The target is a thiamine-binding protein domain-containing protein from Spirochaetales.

Target sequence: MKIDVNAIPSAMAIQCLPMGLATKAETYAVVDSVIQMIQASGLSYEVGPFETVIEGPLPQLLELAGQVHAHMLEQGVSTAASYIKLWSGTNMGTTEEKVGKYRK

Starting nanobody, numbered sequentially along its chain: QVQLQESGGGLVQPGGSLRLSCAASGFTLSDYSMSWVRQAPGEGREWVSAILRKTGSTYYADSVKGRFTIARDNVKNTLYLLMDSLKSDDTAVYYCARIPKDRRRSKGKRIWGQGTQVTVSS

This is the structural model for those sequences.
């Protein structure tokens, strides 16, 4: 029996850091556009103070990570960094399951 | 009344081209990020392309990159998907979607059109 990786619940935390832009406003605009790309993907997500957590099938998460990183490189940065955490598993809790009771 | 209406689908041969349209009414298209999504028979919906509201930046699923182009015409309030080099794997119902503005969490509701059928067969 082969494991269908598209069926395994997965989550990605990503922190995107565009660097070397001339102003803070330009930097904020690039970060904001990354968040818009995440929203447009249709995947479940939540923006945190340091990183954005996104939930979905692993291939879609990896595709999105590459797309947002490439997007930063297209914006005239001197350097782009993305810090990524991946978690997959059939027993993995969702963001809502982990923190939903604390939201009121 | 907010509505999205897709058109321009049809039957084409492999290697052919189509232009899909998504006419928006009841809202200004450029105020929202917009996307194209497709659904092949017996399959779930697959994201195809998006255009961002603030920057107008475009991006594409790997399966269509280099072949499809998303564009918008703010005068006609219409979103387009220009499809070139069509393959049999591109056969699907194509939907446009309006992405909600809530950026902190994915809680907003998407608005969908009715879809337009694209069939690629020899």
């Amino acid at each position: 029996m082969k494991i269908d990786v598209n069926a395994i619940p997965s989550a990605m935390a990503i922190q995107c850091l565009p660097m070397g832009l001339a102003t803070k406003a330009e930097t904020y605009a690039v970060v904001d556009s990354v968040i818009q790309m995440i929203q447009a993907s249709g995947l479940s997500y939540e923006v945190g103070p340091f990183e954005t957590v996104i939930e979905g099938p692993l291939p879609q998460l990896l595709e999105l990570a590459g797309q947002v990183h490439a997007h930063m490189l297209e914006q005239g940065v001197s350097t782009a960094a993305s810090y990524i955490k991946l978690w997959s598993g059939t027993n993995m809790g969702t963001t809502e399951e982990k923190v939903g009771k604390y939201r009121k | 009344q907010v509505q999205l209406q897709e058109s321009g689908g049809g039957l084409v041969q492999p290697g052919g081209s189509l232009r899909l349209s998504c006419a928006a009414s009841g809202f200004t298209l450029s105020d929202y990020s917009m996307s194209w999504v497709r659904q092949a028979p017996g399959e779930g919906r697959e994201w195809v392309s998006a255009i961002l509201r603030k920057t107008g930046s475009t991006y594409y699923a790997d399966s269509v990159k280099g072949r499809f182009t998303i564009a918008r015409d703010n005068v006609k309030n219409t979103l387009y998907l220009l499809m070139d080099s069509l393959k049999s794997d591109d056969t699907a119902v194509y939907y446009c979607a309006r992405i909600p503005k809530d950026r902190r969490r994915s809680k907003g509701k998407r608005i969908w059109g009715q879809g337009t059928q694209v069939t690629v067969s020899s």

Every structure and every effect on binding described here is a computed prediction rather than a measurement.

The substitution R110Y, in the binder's CDR3, appears detrimental to predicted binding. The original arginine hydrogen-bonds to the backbone of target A40, near the end of a helix. With tyrosine there, the nanobody cannot be placed reliably on the target, so no new contacts are available to explain the result. The starting design remains the incumbent, the best design so far.

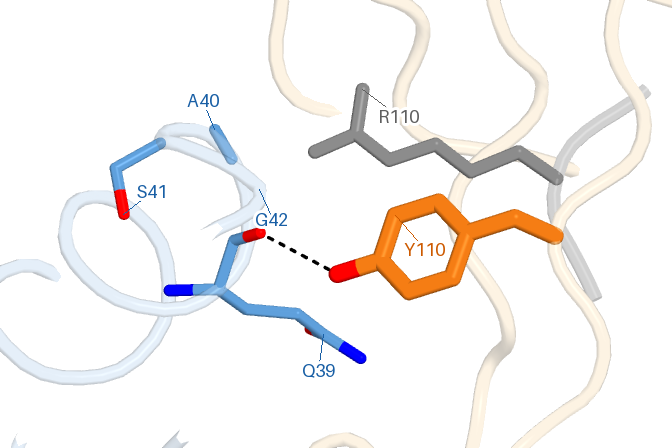
R110Y near target Q39, A40 and G42, with the old side chain in gray, the new one in orange and target residues in blue. The close-ups each come from a single predicted structure, whose polar contacts are dashed; only those that persist from model to model count as bonds in the text.

For the variant combining R53Q in CDR2 with R103I in CDR3, predicted affinity stays about level with the incumbent's. Binder residue 53 only grazes target Q36 in either form. Isoleucine at 103 gives up the salt bridge to target D32, keeps the contacts with I35 and Y45, and adds packing against Q39, which may offset the loss. Neither substitution is kept.

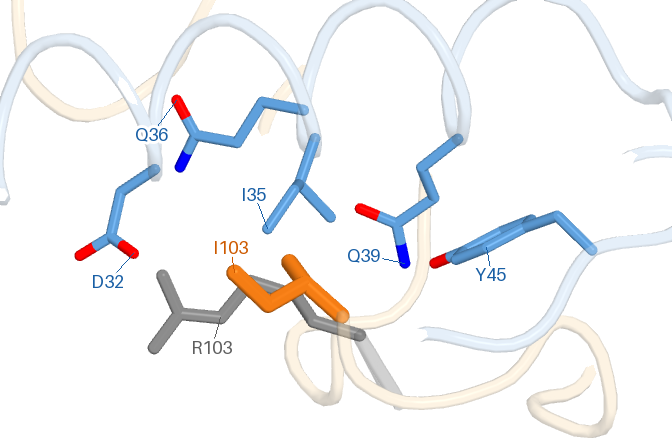
R103I with target D32, I35, Q39 and Y45.

With S57L in CDR2 and R103K together, computed affinity seems lower than the incumbent's. Binder S57 makes only glancing contact with target H71, and lysine at 103 preserves the charge that pairs with target D32. Even so, the variant has no dependable binding mode. The loss cannot be assigned to either substitution alone, and both are dropped.

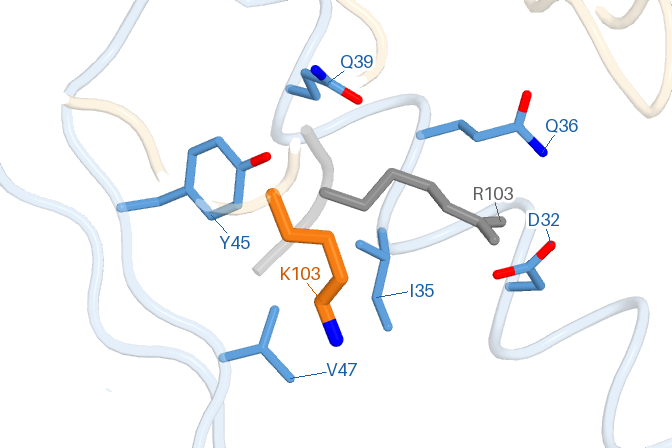
R103K superimposed on the earlier design's pose, near target D32, I35 and Y45.

Next to the incumbent, the CDR3 variant with I99Y and R105I is predicted to bind worse. Binder I99 rests against target Q39 and A40, while binder R105 lies against target E46 and close to the like charge of the target's own R103. A tyrosine might crowd the helix, but the variant's placement is uncertain and the two effects cannot be separated. The incumbent stands.

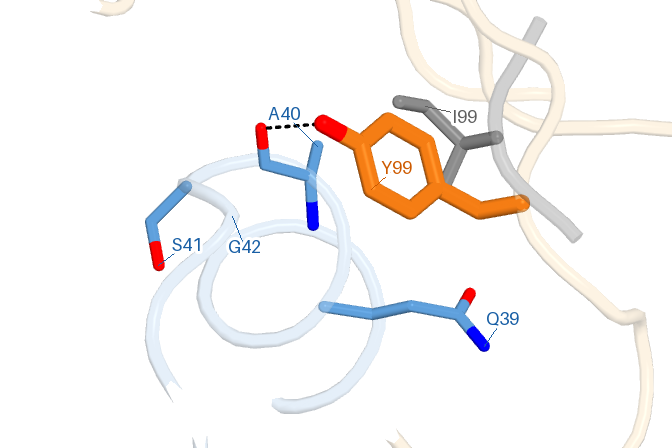
I99Y beside target Q39, A40, S41 and G42.

Once R103Y is introduced into the binder, binding is expected to stay roughly level. Tyrosine replaces the salt bridge to target D32 with a hydrogen bond, still lies against I35, and reaches Q39 as well. As with isoleucine, added packing may compensate for the lost charge pair. Arginine is retained.

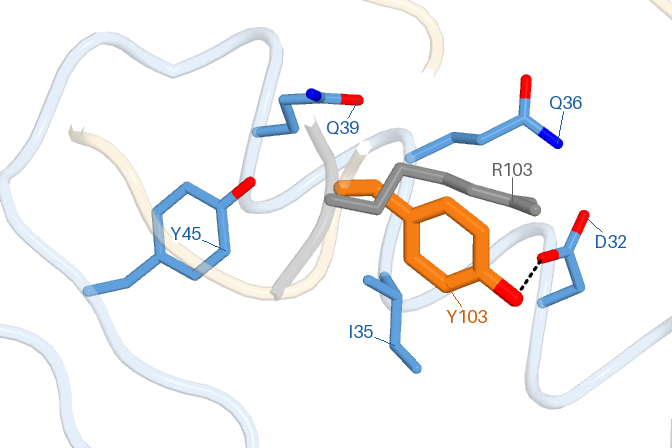
R103Y with target D32, I35, Q39 and Y45.

Variant L52T, in CDR2, has lower predicted affinity than the incumbent. The leucine covers a helical patch formed by target S33, Q36 and M37. Threonine is shorter and more polar and probably covers it poorly, although the modelled complex is too uncertain to confirm this. Leucine stays.

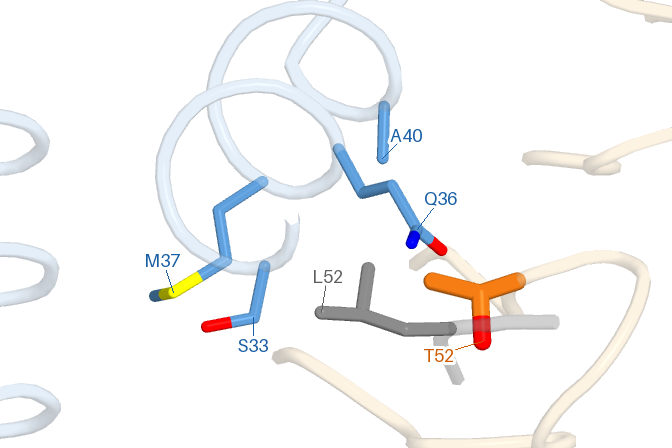
L52T facing target S33, Q36, M37 and A40.

The substitution I99A appears beneficial to predicted binding. Alanine still touches target Q39 and A40, while contacts shift around it: binder R53 settles against target Q36, and binder R110 against target G42. Hydrogen bonds from binder P100, R103 and S106 to target Q39, Y45 and S44, respectively, are lost. The smaller side chain may let the nanobody sit more comfortably against the helix. This variant becomes the incumbent.

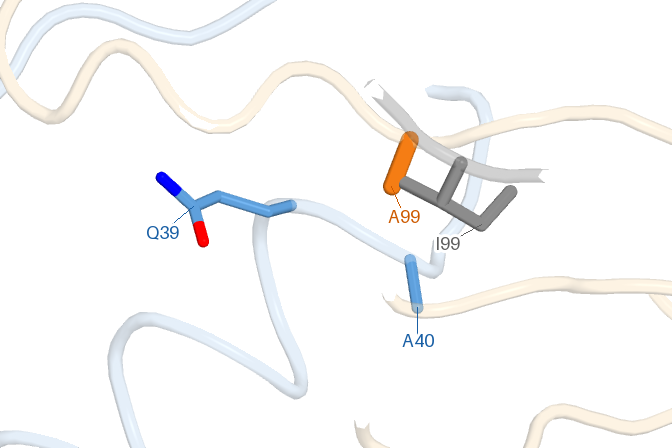
I99A beside target Q39 and A40.

For the variant pairing Y59K in CDR2 with R105S in CDR3, predicted affinity rises. Lysine keeps the tyrosine's packing against target M37 and H71 and its hydrogen bond to H71, and adds a salt bridge to E74. Serine at 105 still contacts target E46, gains a hydrogen bond from its backbone to target Y45, and removes a positive charge from beside target R103. Either substitution could contribute, and both are carried forward.

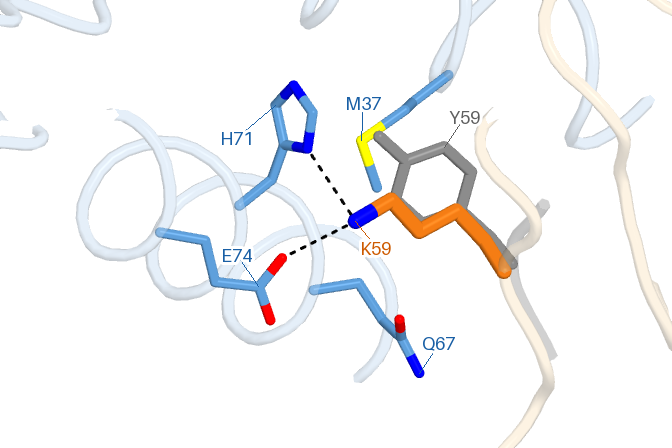
Y59K among target M37, Q67, H71 and E74.

With the reversion K59Y, computed affinity seems lower than the incumbent's. Tyrosine maintains the contacts with target M37 and H71 but cannot form the salt bridge to E74. Elsewhere, binder W47 and R110 gain hydrogen bonds to the target backbone, while binder S105 and S106 lose contacts with the target strand. Because only position 59 changes, the comparison supports lysine in its own right, probably for its charge. K59 stays.

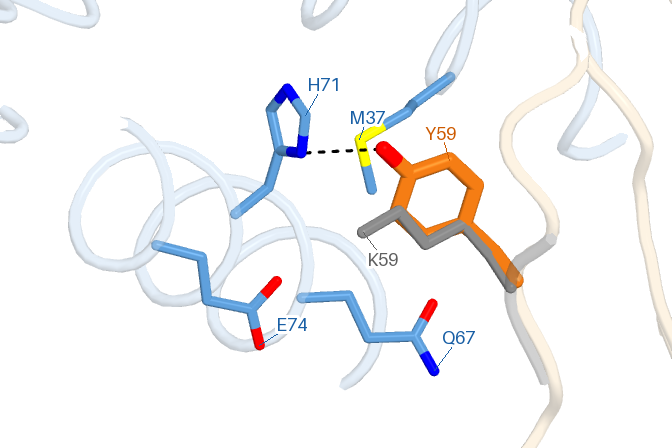
K59Y among target M37, Q67, H71 and E74.

Next to the incumbent, the variant with S105K and R110Y is predicted to bind better. Lysine at 105 keeps contact with target E46 but loses the backbone hydrogen bond to target Y45. At 110, arginine bonds to the backbone of target Q39 and touches G42. Tyrosine does the same, adds a bond to the L43 backbone, and lays its ring against Q39 and L43. Binder W47 also gains a bond to the backbone of target A40.

Both substitutions are kept, although this comparison cannot divide the credit. Since R110Y was unfavorable in the starting design, its effect may depend on the other substitutions now present.

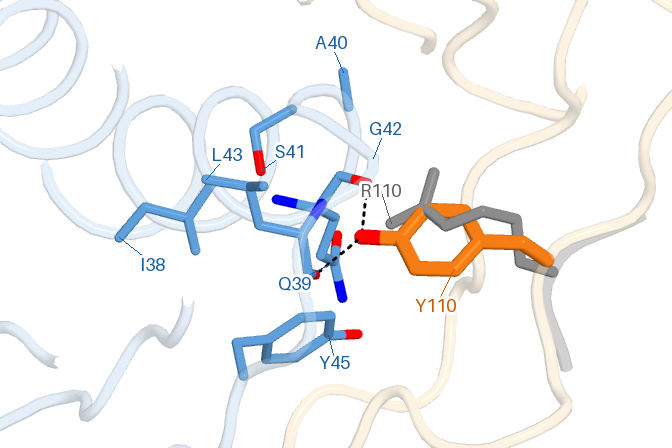
R110Y with target Q39, G42, L43 and their neighbors.

Once R103Y is made in this new incumbent, binding is expected to decrease. Both side chains lie against target I35, but here tyrosine gains neither the bond to D32 nor the packing against Q39 seen earlier. Binder A99 loses contact with target A40, and a backbone hydrogen bond to target Q39 passes from binder K101 to P100. A substitution tolerated in one background can thus be costly in another, and arginine is retained.

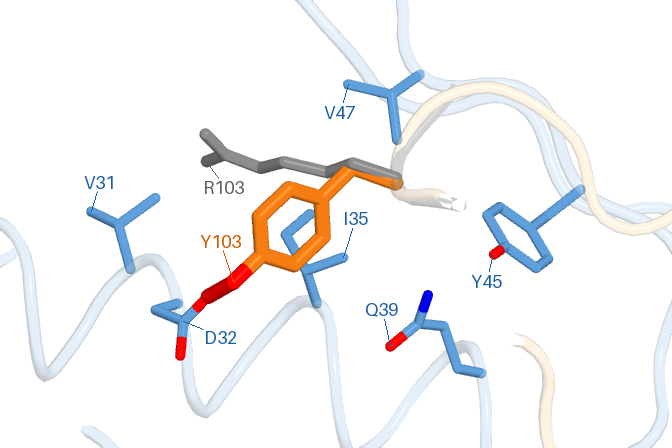
R103Y near target D32, I35, Q39 and V47.

Variant K107Y, in CDR3, has far lower predicted affinity than the incumbent. The lysine lies against target E96, outside the main binding patch, and the tyrosine variant finds no convincing placement. Losing a positive charge near that glutamate, or introducing a rigid ring, could be responsible. K107 stays.

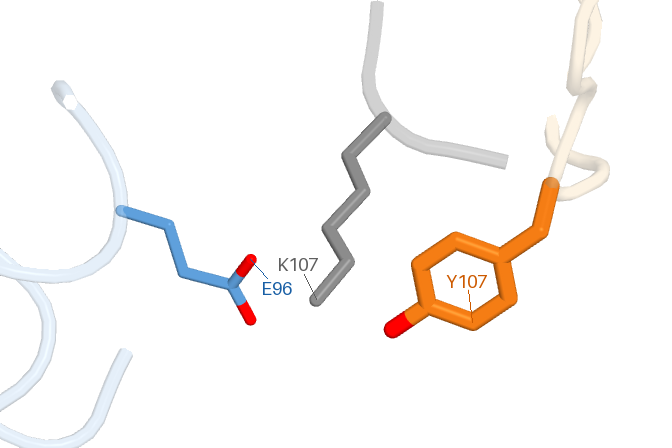
K107Y superimposed on the earlier design's pose, beside target E96.

The CDR3 substitution S106A appears highly detrimental to predicted binding. Serine pairs backbone to backbone with Y45 in the target strand, and its hydroxyl also bonds to the Y45 backbone. Alanine lacks only that hydroxyl, yet no reliable complex is obtained, which suggests that the side-chain bond helps hold the loop along the strand. Serine is kept.

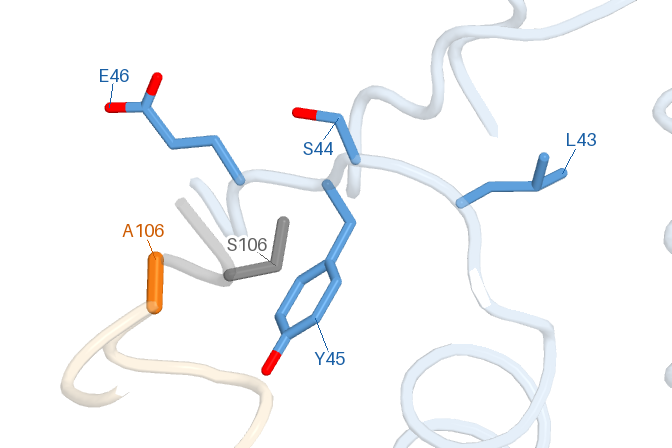
S106A superimposed on the earlier design's pose, along target L43, S44, Y45 and E46.

For the K105S variant, predicted affinity rises relative to the incumbent. Serine keeps the contact with target E46 and restores the hydrogen bond from its own backbone to target Y45, although binder A99 loses touch with target A40. The small residue may let the loop follow the strand more closely. This variant becomes the incumbent, and the result implies that R110Y supplied the gain when it was paired with S105K.

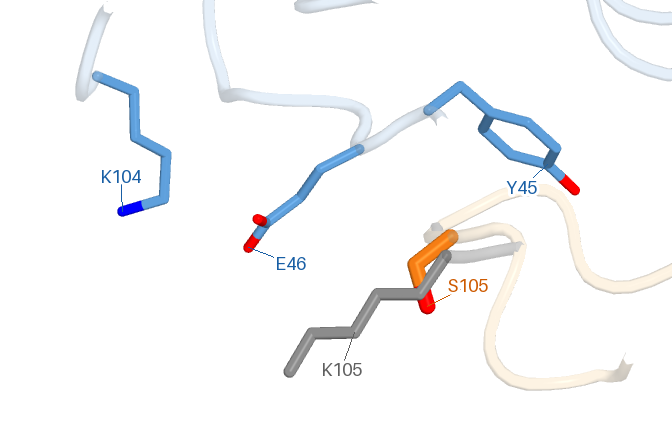
K105S with target Y45, E46 and K104.

With Y110F, computed affinity seems lower than the incumbent's. Removing the hydroxyl eliminates the hydrogen bonds to the backbone of target Q39 and L43, and the ring retains contact only with G42. Binder W112 also loses its packing against target G42. The hydroxyl probably anchors the ring where the target helix turns into a loop, and tyrosine stays.

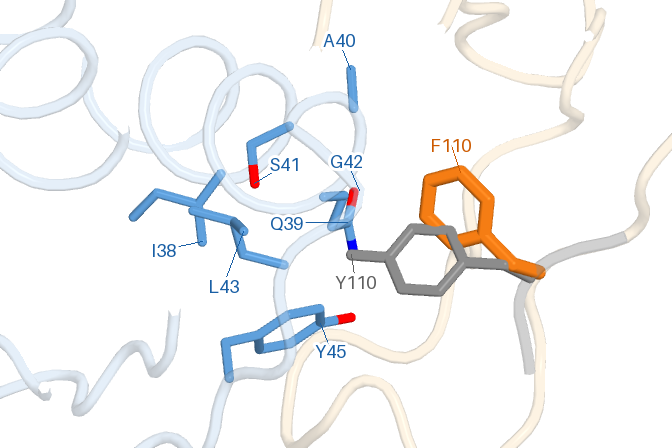
Y110F with target Q39, G42, L43 and their neighbors.

Next to the incumbent, the variant with S33W in the binder's CDR1 is predicted to bind far worse. The serine only brushes target Q36 and A40, but light contact need not mean spare room. Tryptophan may collide with the helix, though there is no trustworthy structure of the variant complex to show it. The substitution is discarded.

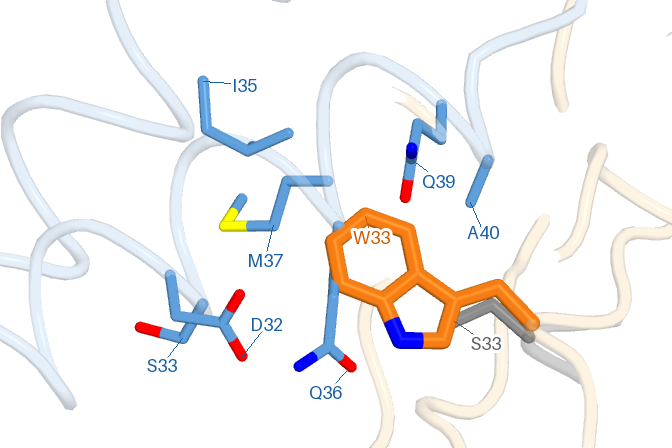
Binder S33W superimposed on the earlier design's pose, near target Q36, M37, Q39 and A40.

The best design overall carries Y59K, I99A, R105S and R110Y. It is predicted to bind far better than the starting nanobody, and its interface is modelled with confidence.

Final sequence: QVQLQESGGGLVQPGGSLRLSCAASGFTLSDYSMSWVRQAPGEGREWVSAILRKTGSTKYADSVKGRFTIARDNVKNTLYLLMDSLKSDDTAVYYCARAPKDRRSSKGKYIWGQGTQVTVSS

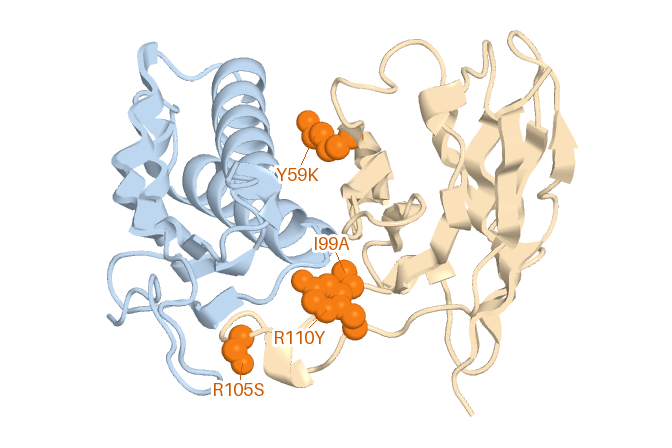
The final complex, with the target in pale blue, the binder in pale orange and the side chains that differ from the start as orange spheres.

The predictions favor a binder that lays CDR3 along the target strand from Y45 to V47 while covering the neighboring helices. Along the strand, they favor serine at binder position 106 for its hydroxyl, and serine over lysine at 105. Against the helix bearing target Q36 to A40, they favor leucine at binder position 52 and a small alanine at 99. Lysine at binder position 59 suits target H71 and E74. With these residues in place, tyrosine at binder position 110 offers both a ring for packing and a hydroxyl for the backbone of target Q39 and L43.

Binder R103 and K107 are best left positively charged, near target D32 and E96 respectively, although 103 is the more tolerant position. The changes to avoid in the binder, by these predictions, are tryptophan at 33, threonine at 52, tyrosine at 59 or 107, and removal of the hydroxyl at 106 or 110.